# Recognising the helical face of an acylphosphatase

The helices of acylphosphatase from Chloroflexus aurantiacus posed a problem of mixed chemistry. Acidic and basic side chains lay close together among aromatic rings, so a group placed to complement one residue also had to live with its neighbours. Variants of an antibody Fv were ranked against this surface, each compared with the current lead. All structures and outcomes here were computed, and remain plausible predictions that no experiment has checked.

Target sequence: MDLVRAHVFISGRVQGVSFRAYTRDRAREAQVKGWVRNLSDGRVEAVFEGTRPAVQKLISWCYSGPSQAQVERVEVHWEEPTGKEGIFTIVW

Starting Fv: VH: QVQLVQSGAEVKKPGASVKVSCKASGYTSTYIFIEWVRQAPRQGLEWMGEISMADGYPRLNQKFKDRVTMTRDTSTSTVYMELSSLRSEDTAVYYCARMKFFPEYNYWGQGTLVTVSS VL: DIVMTQTPLSLSVTPGQPASISCRSSQSLVLSEGFTLLYWYLHKPGQPPQLLIYEGSNRHSGVPDRFSGSGSGTDFTLKISRVEAEDVGVYYCMQELRSPYTFGGGTKVEIK

This is the structural model for those sequences.
């Protein structure tokens, strides 16, 4: 399977609601590499690198988020895969 | 081969609670989510929520938010769904499942009939 | 919540004849790259539901090629080219775009 890479920004009530932890667990279950972090402007930023079906699944999950999240927008930028992302982590 | 084995049928009175267990085995990832779906008689399927086995973080259908609790026990590879303040409308077969797309992802428990009657 | 509407509510089909089931969603299930978050399940009496079609048109492993899924946006169709006795049950469409994930009301398929 060829790798794809998505760079994602999630807006709404998305910080302080376990968004990053849930994203990490979902990514690891799907064997997707990359990372997730909170941005100072209130958004969540993530990079997903893996197979196209797995990455597209993670993006779909971002539209809903965890129970306490209220997702207003998911912005997706497809990029050239690096092949160098490690096991999915929360970064600060 | 993933297997999901559920606890047996239950009969409850209105106002009581029920806790259904789902033991998972045969999975190859330590990061697994288990979902819960129910079907009332002559009704369609209804998604109730999901829980991470790894860290126990649930995502719940807001329809049930105050009545459903999902927990897990990693030592027994078991997840639990507890529904409180039961009503006759909660009579249903409750399924645990791994429905999500990706390898090993179409596995359902055998179902647990919960009957709520006065 | 995304509402999923199935038609017809039931079908009675002569063995070997085709069947067609429609599903309409209250909002688009297609992401900007054409990725479709629409699934089809078959629920036979006494068994748990089983996945037939994932992501709009892909057959799940072991599903016969007489089953096909099509459609886009808000309108989706499941076709069975030749209905067999083992295909009896209730068919559900399901969306996985936004929580809570929701199912259609079901379509019962019976053999005449």
């Amino acid at each position: 399977m060829d790798l794809v890479r998505a760079h994602v920004f999630i807006s709404g009530r998305v910080q302080g609601v376990s968004f990053r932890a849930y994203t990490r667990d979902r990514a690891r279950e799907a064997q997707v590499k990359g990372w997730v972090r909170n941005l100072s402007d209130g958004r969540v930023e993530a990079v997903f690198e893996g197979t196209r079906p797995a990455v597209q699944k993670l993006i779909s999950w971002c539209y809903s988020g965890p129970s306490q999240a209220q997702v207003e927008r998911v912005e997706v930028h497809w990029e050239e895969p690096t092949g160098k992302e490690g096991i999915f982590t929360i970064v600060w | 081969q993933v297997q999901l084995v559920q606890s047996g049928a239950e009969v409850k009175k209105p106002g009581a609670s029920v806790k259904v267990s789902c033991k998972a085995s045969g999975y190859t990832s330590t990061y697994i989510f288990i979902e819960w779906v129910r079907q009332a008689p002559r009704q369609g399927l209804e998604w109730m929520g999901e829980i991470s086995m790894a860290d126990g973080y649930p995502r719940l259908n807001q329809k049930f938010k105050d009545r459903v609790t999902m927990t897990r026990d990693t030592s027994t590879s078991t997840v639990y769904m507890e529904l409180s303040s039961l009503r006759s409308e909660d009579t249903a077969v409750y399924y645990c499942a791994r429905m999500k797309f990706f390898p090993e992802y179409n596995y359902w428990g055998q179902g647990t009939l919960v009957t709520v009657s006065s | 919540d995304i509402v999923m509407t199935q038609t017809p509510l039931s079908l009675s089909v002569t063995p070997g004849q085709p069947a067609s089931i429609s599903c309409r969603s209250s909002q688009s299930l297609v992401l900007s790259e054409g990725f479709t978050l629409l699934y089809w399940y078959l629920h036979k009496p006494g068994q748990p539901p089983q996945l037939l079609i994932y992501e709009g048109s892909n057959r799940h492993s072991g599903v016969p090629d007489r089953f096909s899924g099509s459609g886009s946006g808000t309108d989706f169709t499941l076709k069975i080219s030749r209905v067999e006795a083992e295909d009896v049950g209730v068919y559900y469409c399901m969306q996985e775009l936004r929580s809570p994930y929701t199912f259609g009301g079901g379509t019962k398929v019976e053999i005449k």

Antibody residues are marked HC (heavy chain) or LC (light chain), and unmarked residues belong to the target. Numbering runs sequentially along each chain.

## 1. HC positions 55 and 58

Changing HC aspartate 55 to serine and HC proline 58 to threonine gave a variant predicted to bind far better than the start. HC Asp55 had formed a salt bridge with Arg24 but lay near the like-charged Asp25, to which the serine instead hydrogen-bonded. HC Thr58, like the proline, only grazed the target. Elsewhere, HC Glu50 gained a hydrogen bond to Tyr22, while light-chain polar contacts with Lys57 were lost. Relief of repulsion probably helped, although neither change was tested alone. Both were carried forward in the current lead.

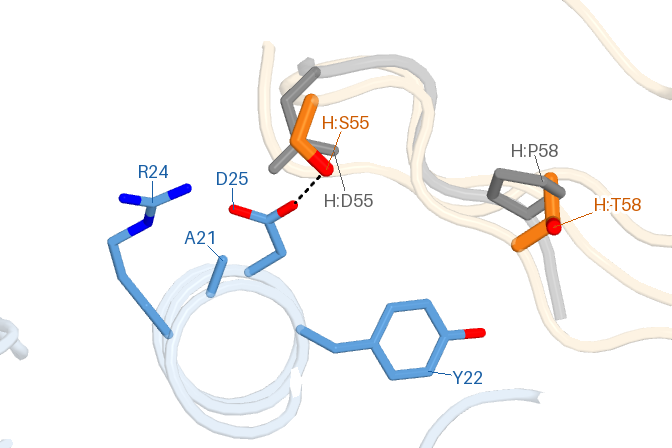
HC aspartate 55 to serine and proline 58 to threonine near Tyr22, Arg24 and Asp25, with old side chains gray, new ones orange and target residues blue. These views use one predicted model apiece and draw its polar contacts as dashes; the text counts only contacts that most of the models share.

## 2. LC positions 33 and 98

With LC glutamate 33 to aspartate and LC arginine 98 to lysine, predicted binding was far worse. LC Glu33 had paired with Arg52, and LC Arg98 had rested against Tyr63. The variant could not be placed reliably. Since both charges were preserved, reach or shape presumably mattered at one or both positions.

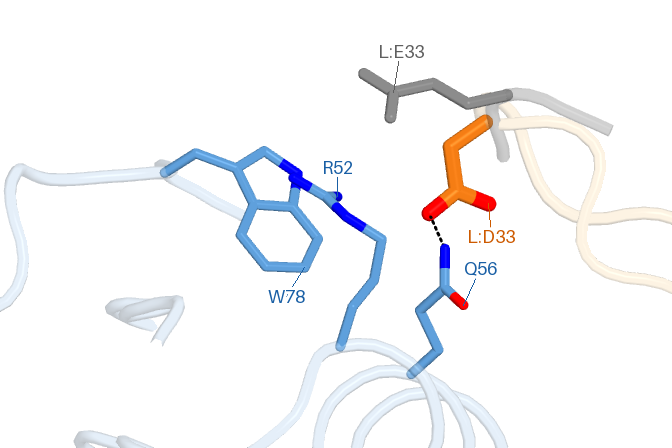
LC glutamate 33 to aspartate, with Arg52, Gln56 and Trp78.

## 3. HC position 98

The change of HC arginine 98 to tyrosine was predicted to make binding far worse. The arginine had only brushed Glu29, and no dependable complex emerged for the variant. So marginal a contact did not explain the loss.

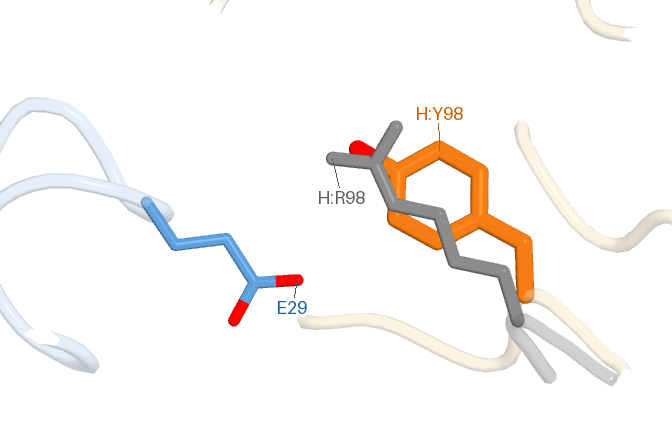
HC arginine 98 to tyrosine beside Glu29.

## 4. HC position 100

Changing HC lysine 100 to tyrosine left predicted binding about the same. It removed a positive charge near Arg26 and added packing and a backbone hydrogen bond with Lys57. HC Arg59 lost its hold on Ser64 and Gly65, perhaps cancelling the benefit. The lysine was retained.

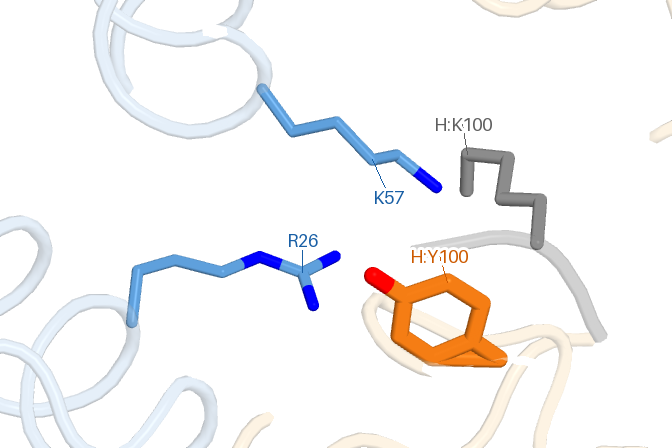
HC lysine 100 to tyrosine, with Arg26 and Lys57.

## 5. LC position 55

The variant with LC glutamate 55 to glutamine was predicted to bind worse. The glutamate had lain against Lys57 and formed a salt bridge with it, whereas the glutamine merely skimmed Pro53. Because the two are similar in size, the missing charge was the likely cause.

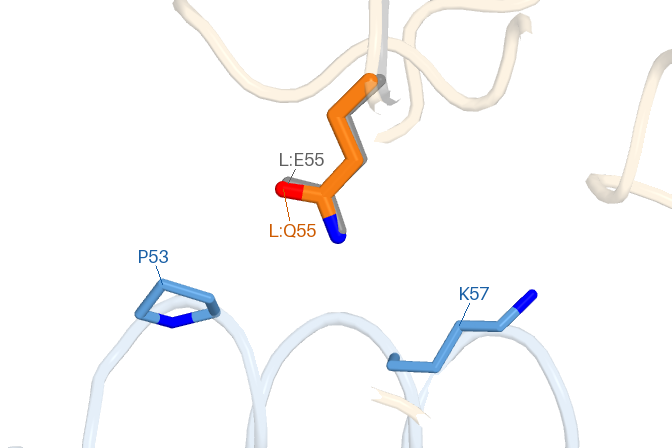
LC glutamate 55 to glutamine near Pro53 and Lys57.

## 6. LC position 35

Changing LC phenylalanine 35 to tyrosine made predicted binding far worse. The ring kept Pro53 and Gln56 as neighbours but exchanged Lys57 for Arg52. Accommodating the hydroxyl may have drawn it out of a more favourable seat.

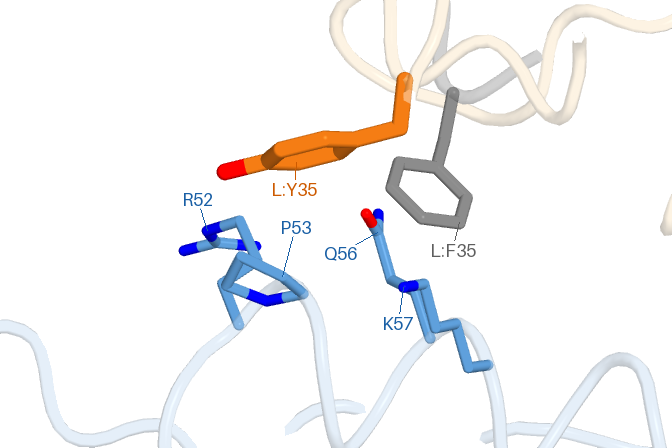
LC phenylalanine 35 to tyrosine among Arg52, Pro53, Gln56 and Lys57.

## 7. LC position 99

LC serine 99 to histidine made no appreciable difference to predicted binding. Both residues formed a backbone hydrogen bond with Ser64, and the ring's added packing there apparently contributed little. The serine stayed.

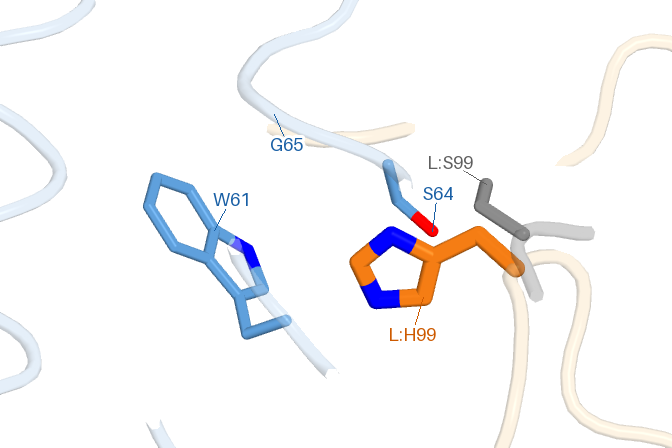
LC serine 99 to histidine, with Trp61, Ser64 and Gly65.

## 8. HC position 54 and LC position 96

A variant combining HC alanine 54 to lysine with LC glutamate 96 to histidine was predicted to bind far worse. HC position 54 remained at the fringe of Asp25, while LC position 96 lost its backbone hydrogen bond with Ser60. Removing an acid near Lys57 may have hurt, but the two changes were not separated.

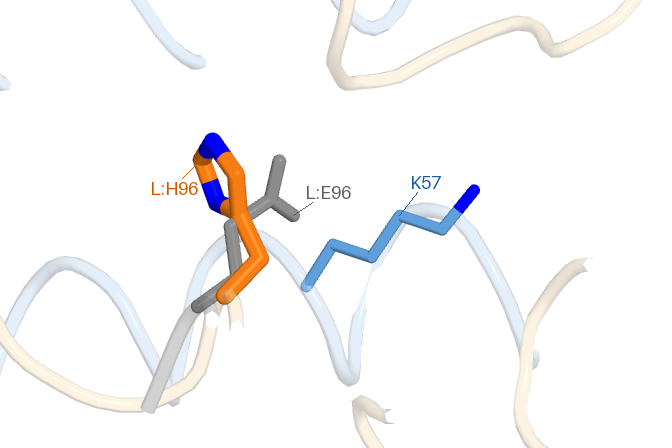
LC glutamate 96 to histidine beside Lys57.

## 9. HC position 105 and LC position 37

Together, HC tyrosine 105 to phenylalanine and LC leucine 37 to valine gave far worse predicted binding. Neither ring held a steady target contact, and both aliphatic residues scarcely reached Ser60. Other antibody residues lost packing against Asp25 and Gln56, suggesting an indirect effect on loop support.

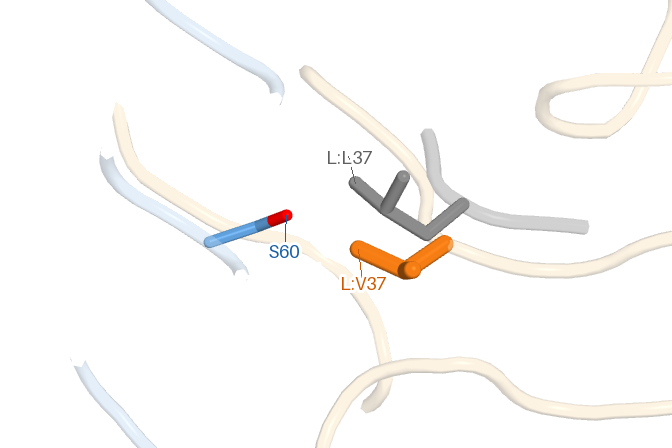
LC leucine 37 to valine near Ser60.

## 10. LC position 37

With LC leucine 37 to phenylalanine, the Fv was predicted to bind about as well as before. The ring lay against Gln56, Lys57 and Ser60, where leucine had only grazed the last. There seemed to be room for bulk but no reward, and leucine was kept.

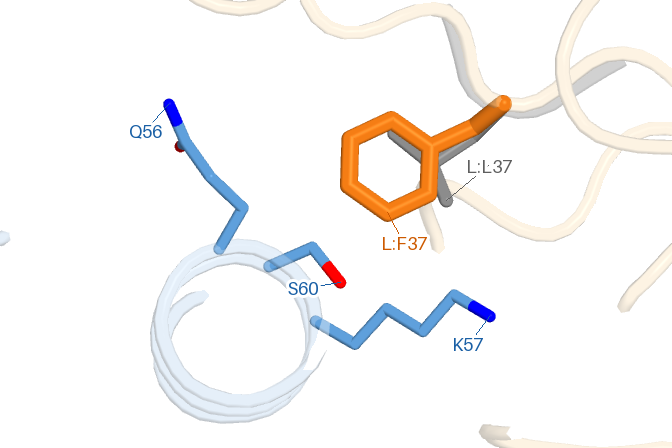
LC leucine 37 to phenylalanine, with Gln56, Lys57 and Ser60.

## 11. HC position 101

HC phenylalanine 101 to tyrosine produced a variant predicted to bind far worse. The phenylalanine had nestled among Arg26, Ala30, Lys57 and Leu58, with a backbone hydrogen bond to Lys57. The variant's placement was uncertain, but a hydroxyl could plausibly crowd this recess or be buried without a partner.

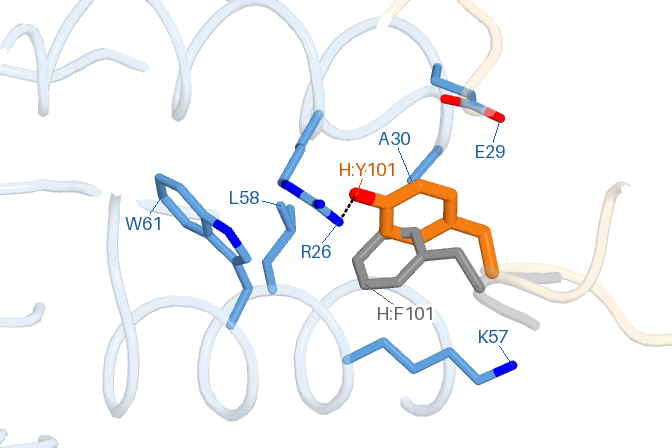
HC phenylalanine 101 to tyrosine among Arg26, Ala30, Lys57 and Leu58.

## 12. LC position 31

After the change of LC leucine 31 to aspartate, the Fv was predicted to bind far worse. Leucine had covered Gln56, Ile59, Ser60 and Tyr63, and no trustworthy arrangement was found without it. Stripping water from a carboxylate against this partly nonpolar patch was probably costly.

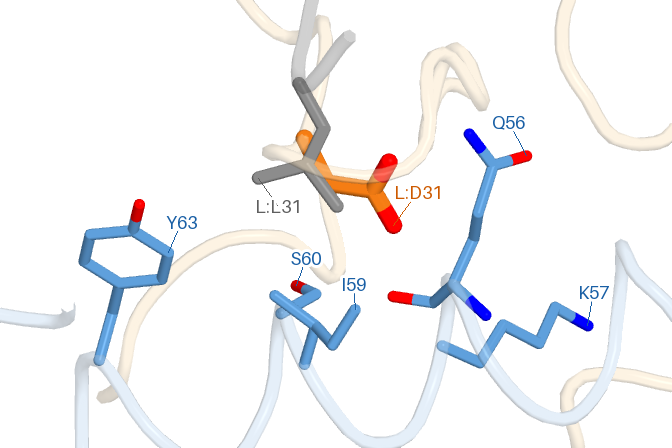
LC leucine 31 to aspartate, overlaid on the earlier design's pose, with Gln56, Ile59, Ser60 and Tyr63.

## 13. HC positions 31 and 57

Pairing HC tyrosine 31 to valine with HC tyrosine 57 to serine worsened predicted binding. HC Tyr31 had leaned on Asp25 and Arg28 and hydrogen-bonded to the latter, while valine made no lasting contact. HC Ser57 hardly reached Ser18, Ala21 and Tyr22, which the tyrosine had covered. Either truncation could have been responsible.

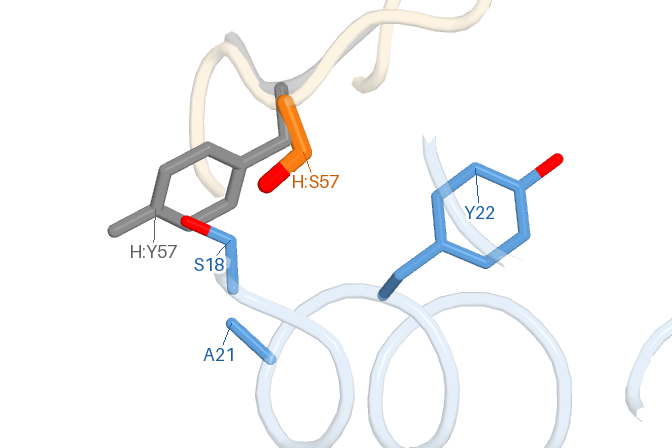
HC tyrosine 57 to serine near Ser18, Ala21 and Tyr22.

## 14. HC positions 31 and 59

The variant carrying HC tyrosine 31 to histidine and HC arginine 59 to asparagine was predicted to bind worse. Histidine still touched Arg28 but lost the hydrogen bond and the packing against Asp25. Asparagine traded contacts with Ser64, Gly65 and Pro66 for packing against Tyr22 and a hydrogen bond to Ser67. Suspicion again fell on the loss of HC Tyr31, though it was not isolated.

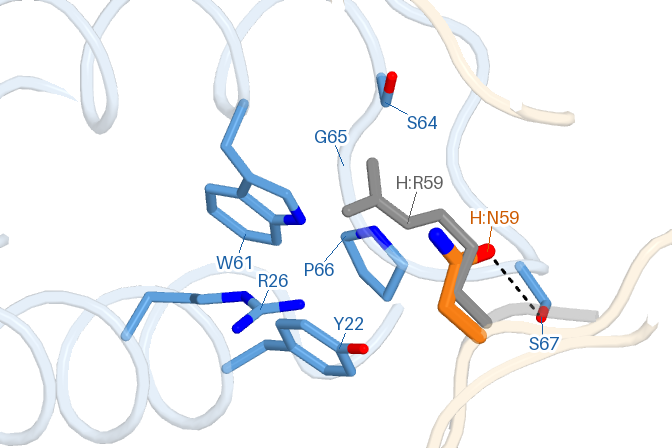
HC arginine 59 to asparagine, with Tyr22 and Ser64 through Ser67.

## 15. HC position 55

Changing HC serine 55 to asparagine led to far worse predicted binding. Asparagine still hydrogen-bonded to Asp25, but nearby HC Ser52 lost both its hydrogen bond and its packing there. The larger amide seemingly disrupted an arrangement in which two small hydroxyls shared one carboxylate.

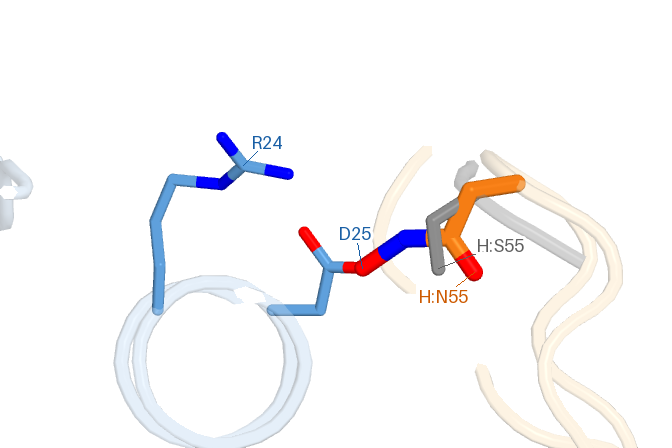
HC serine 55 to asparagine beside Arg24 and Asp25.

## 16. HC positions 59 and 102

HC arginine 59 to valine with HC phenylalanine 102 to asparagine left predicted binding essentially unchanged. Valine lay against Tyr22 and Pro66 without the hydrogen bond to the Gly65 backbone, and asparagine gave up the contact with Ala30. HC Phe101 left Arg26 and gained Ala54 and Trp61, possibly compensating. Neither change was kept.

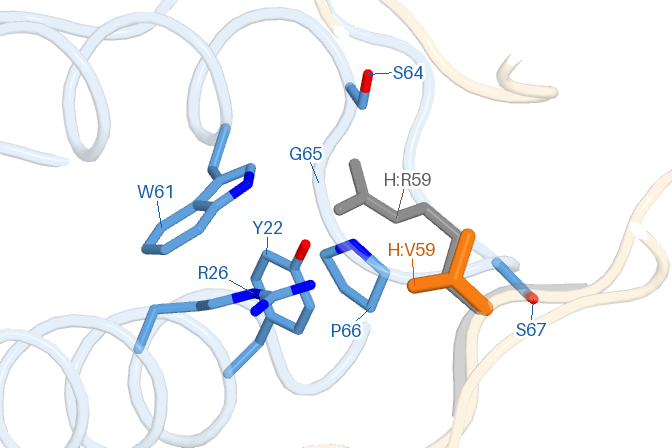
HC arginine 59 to valine, with Tyr22, Ser64, Gly65 and Pro66.

## 17. HC position 57

With HC tyrosine 57 to leucine, the Fv was predicted to bind better. Leucine covered the same Ser18, Ala21 and Tyr22, so the contacts alone did not explain the gain. A compact hydrophobic group, still long enough to reach the patch, may have fitted more comfortably. This variant became the current lead.

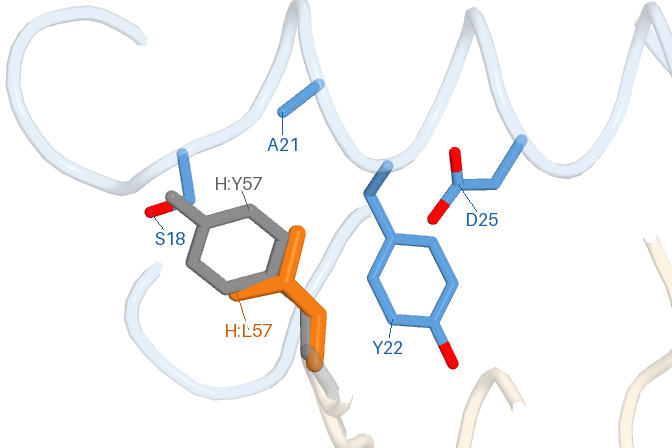
HC tyrosine 57 to leucine near Ser18, Ala21, Tyr22 and Asp25.

## 18. HC positions 31 and 52

Combining HC tyrosine 31 to glutamine with HC serine 52 to histidine gave a variant predicted to bind far worse. Both original residues had pressed against Asp25, with the serine hydrogen-bonded to it and the tyrosine to Arg28. No reliable complex was obtained, so crowding by histidine and loss of the tyrosine both remained possible causes.

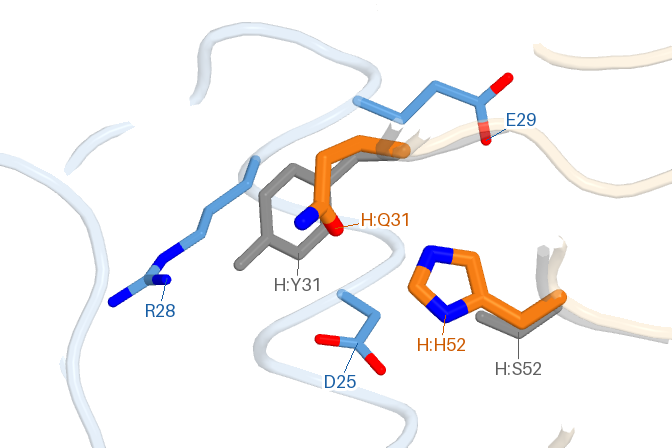
HC tyrosine 31 to glutamine and serine 52 to histidine, with Asp25, Arg28 and Glu29.

## What the site favoured

The best design was variant 17, which carried HC Ser55, HC Thr58 and HC Leu57. It had a confidently modelled interface and was predicted to bind far better than the start.

Final Fv: VH: QVQLVQSGAEVKKPGASVKVSCKASGYTSTYIFIEWVRQAPRQGLEWMGEISMASGLTRLNQKFKDRVTMTRDTSTSTVYMELSSLRSEDTAVYYCARMKFFPEYNYWGQGTLVTVSS VL: DIVMTQTPLSLSVTPGQPASISCRSSQSLVLSEGFTLLYWYLHKPGQPPQLLIYEGSNRHSGVPDRFSGSGSGTDFTLKISRVEAEDVGVYYCMQELRSPYTFGGGTKVEIK

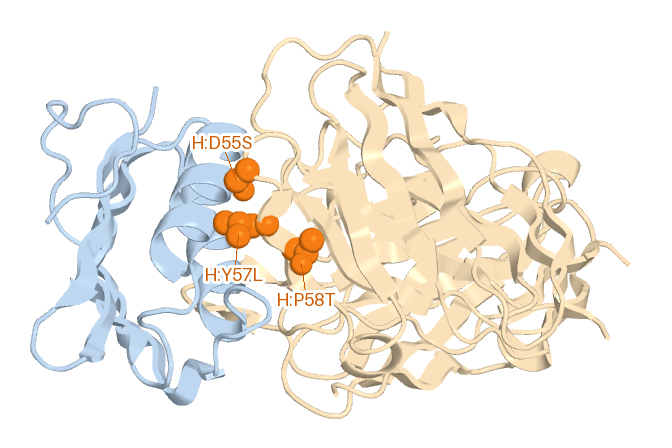
The whole final complex, with the target pale blue, the antibody pale orange and side chains that differ from the start as orange spheres.

The predictions favoured small, neutral hydrogen-bond donors at HC positions 52 and 55, facing Asp25. Basic target residues were met by glutamates: HC Glu50 at Arg26, LC Glu33 at Arg52, and LC Glu55 and LC Glu96 at Lys57. Of these acids, only LC Glu55 was tested alone.

For packing, they favoured phenylalanine at HC 101 and LC 35, and leucine at HC 57 and LC 31. HC Arg98 appeared worth keeping despite its slight contact, as did HC Tyr31 against Arg28, although the tyrosine was only changed in pairs.

They disfavoured hydroxyls on those two phenylalanines, an acid at LC 31, and larger or probably acidic replacements for the serines beside Asp25. Extra contact from rings at HC 100, LC 37 or LC 99 brought no predicted gain.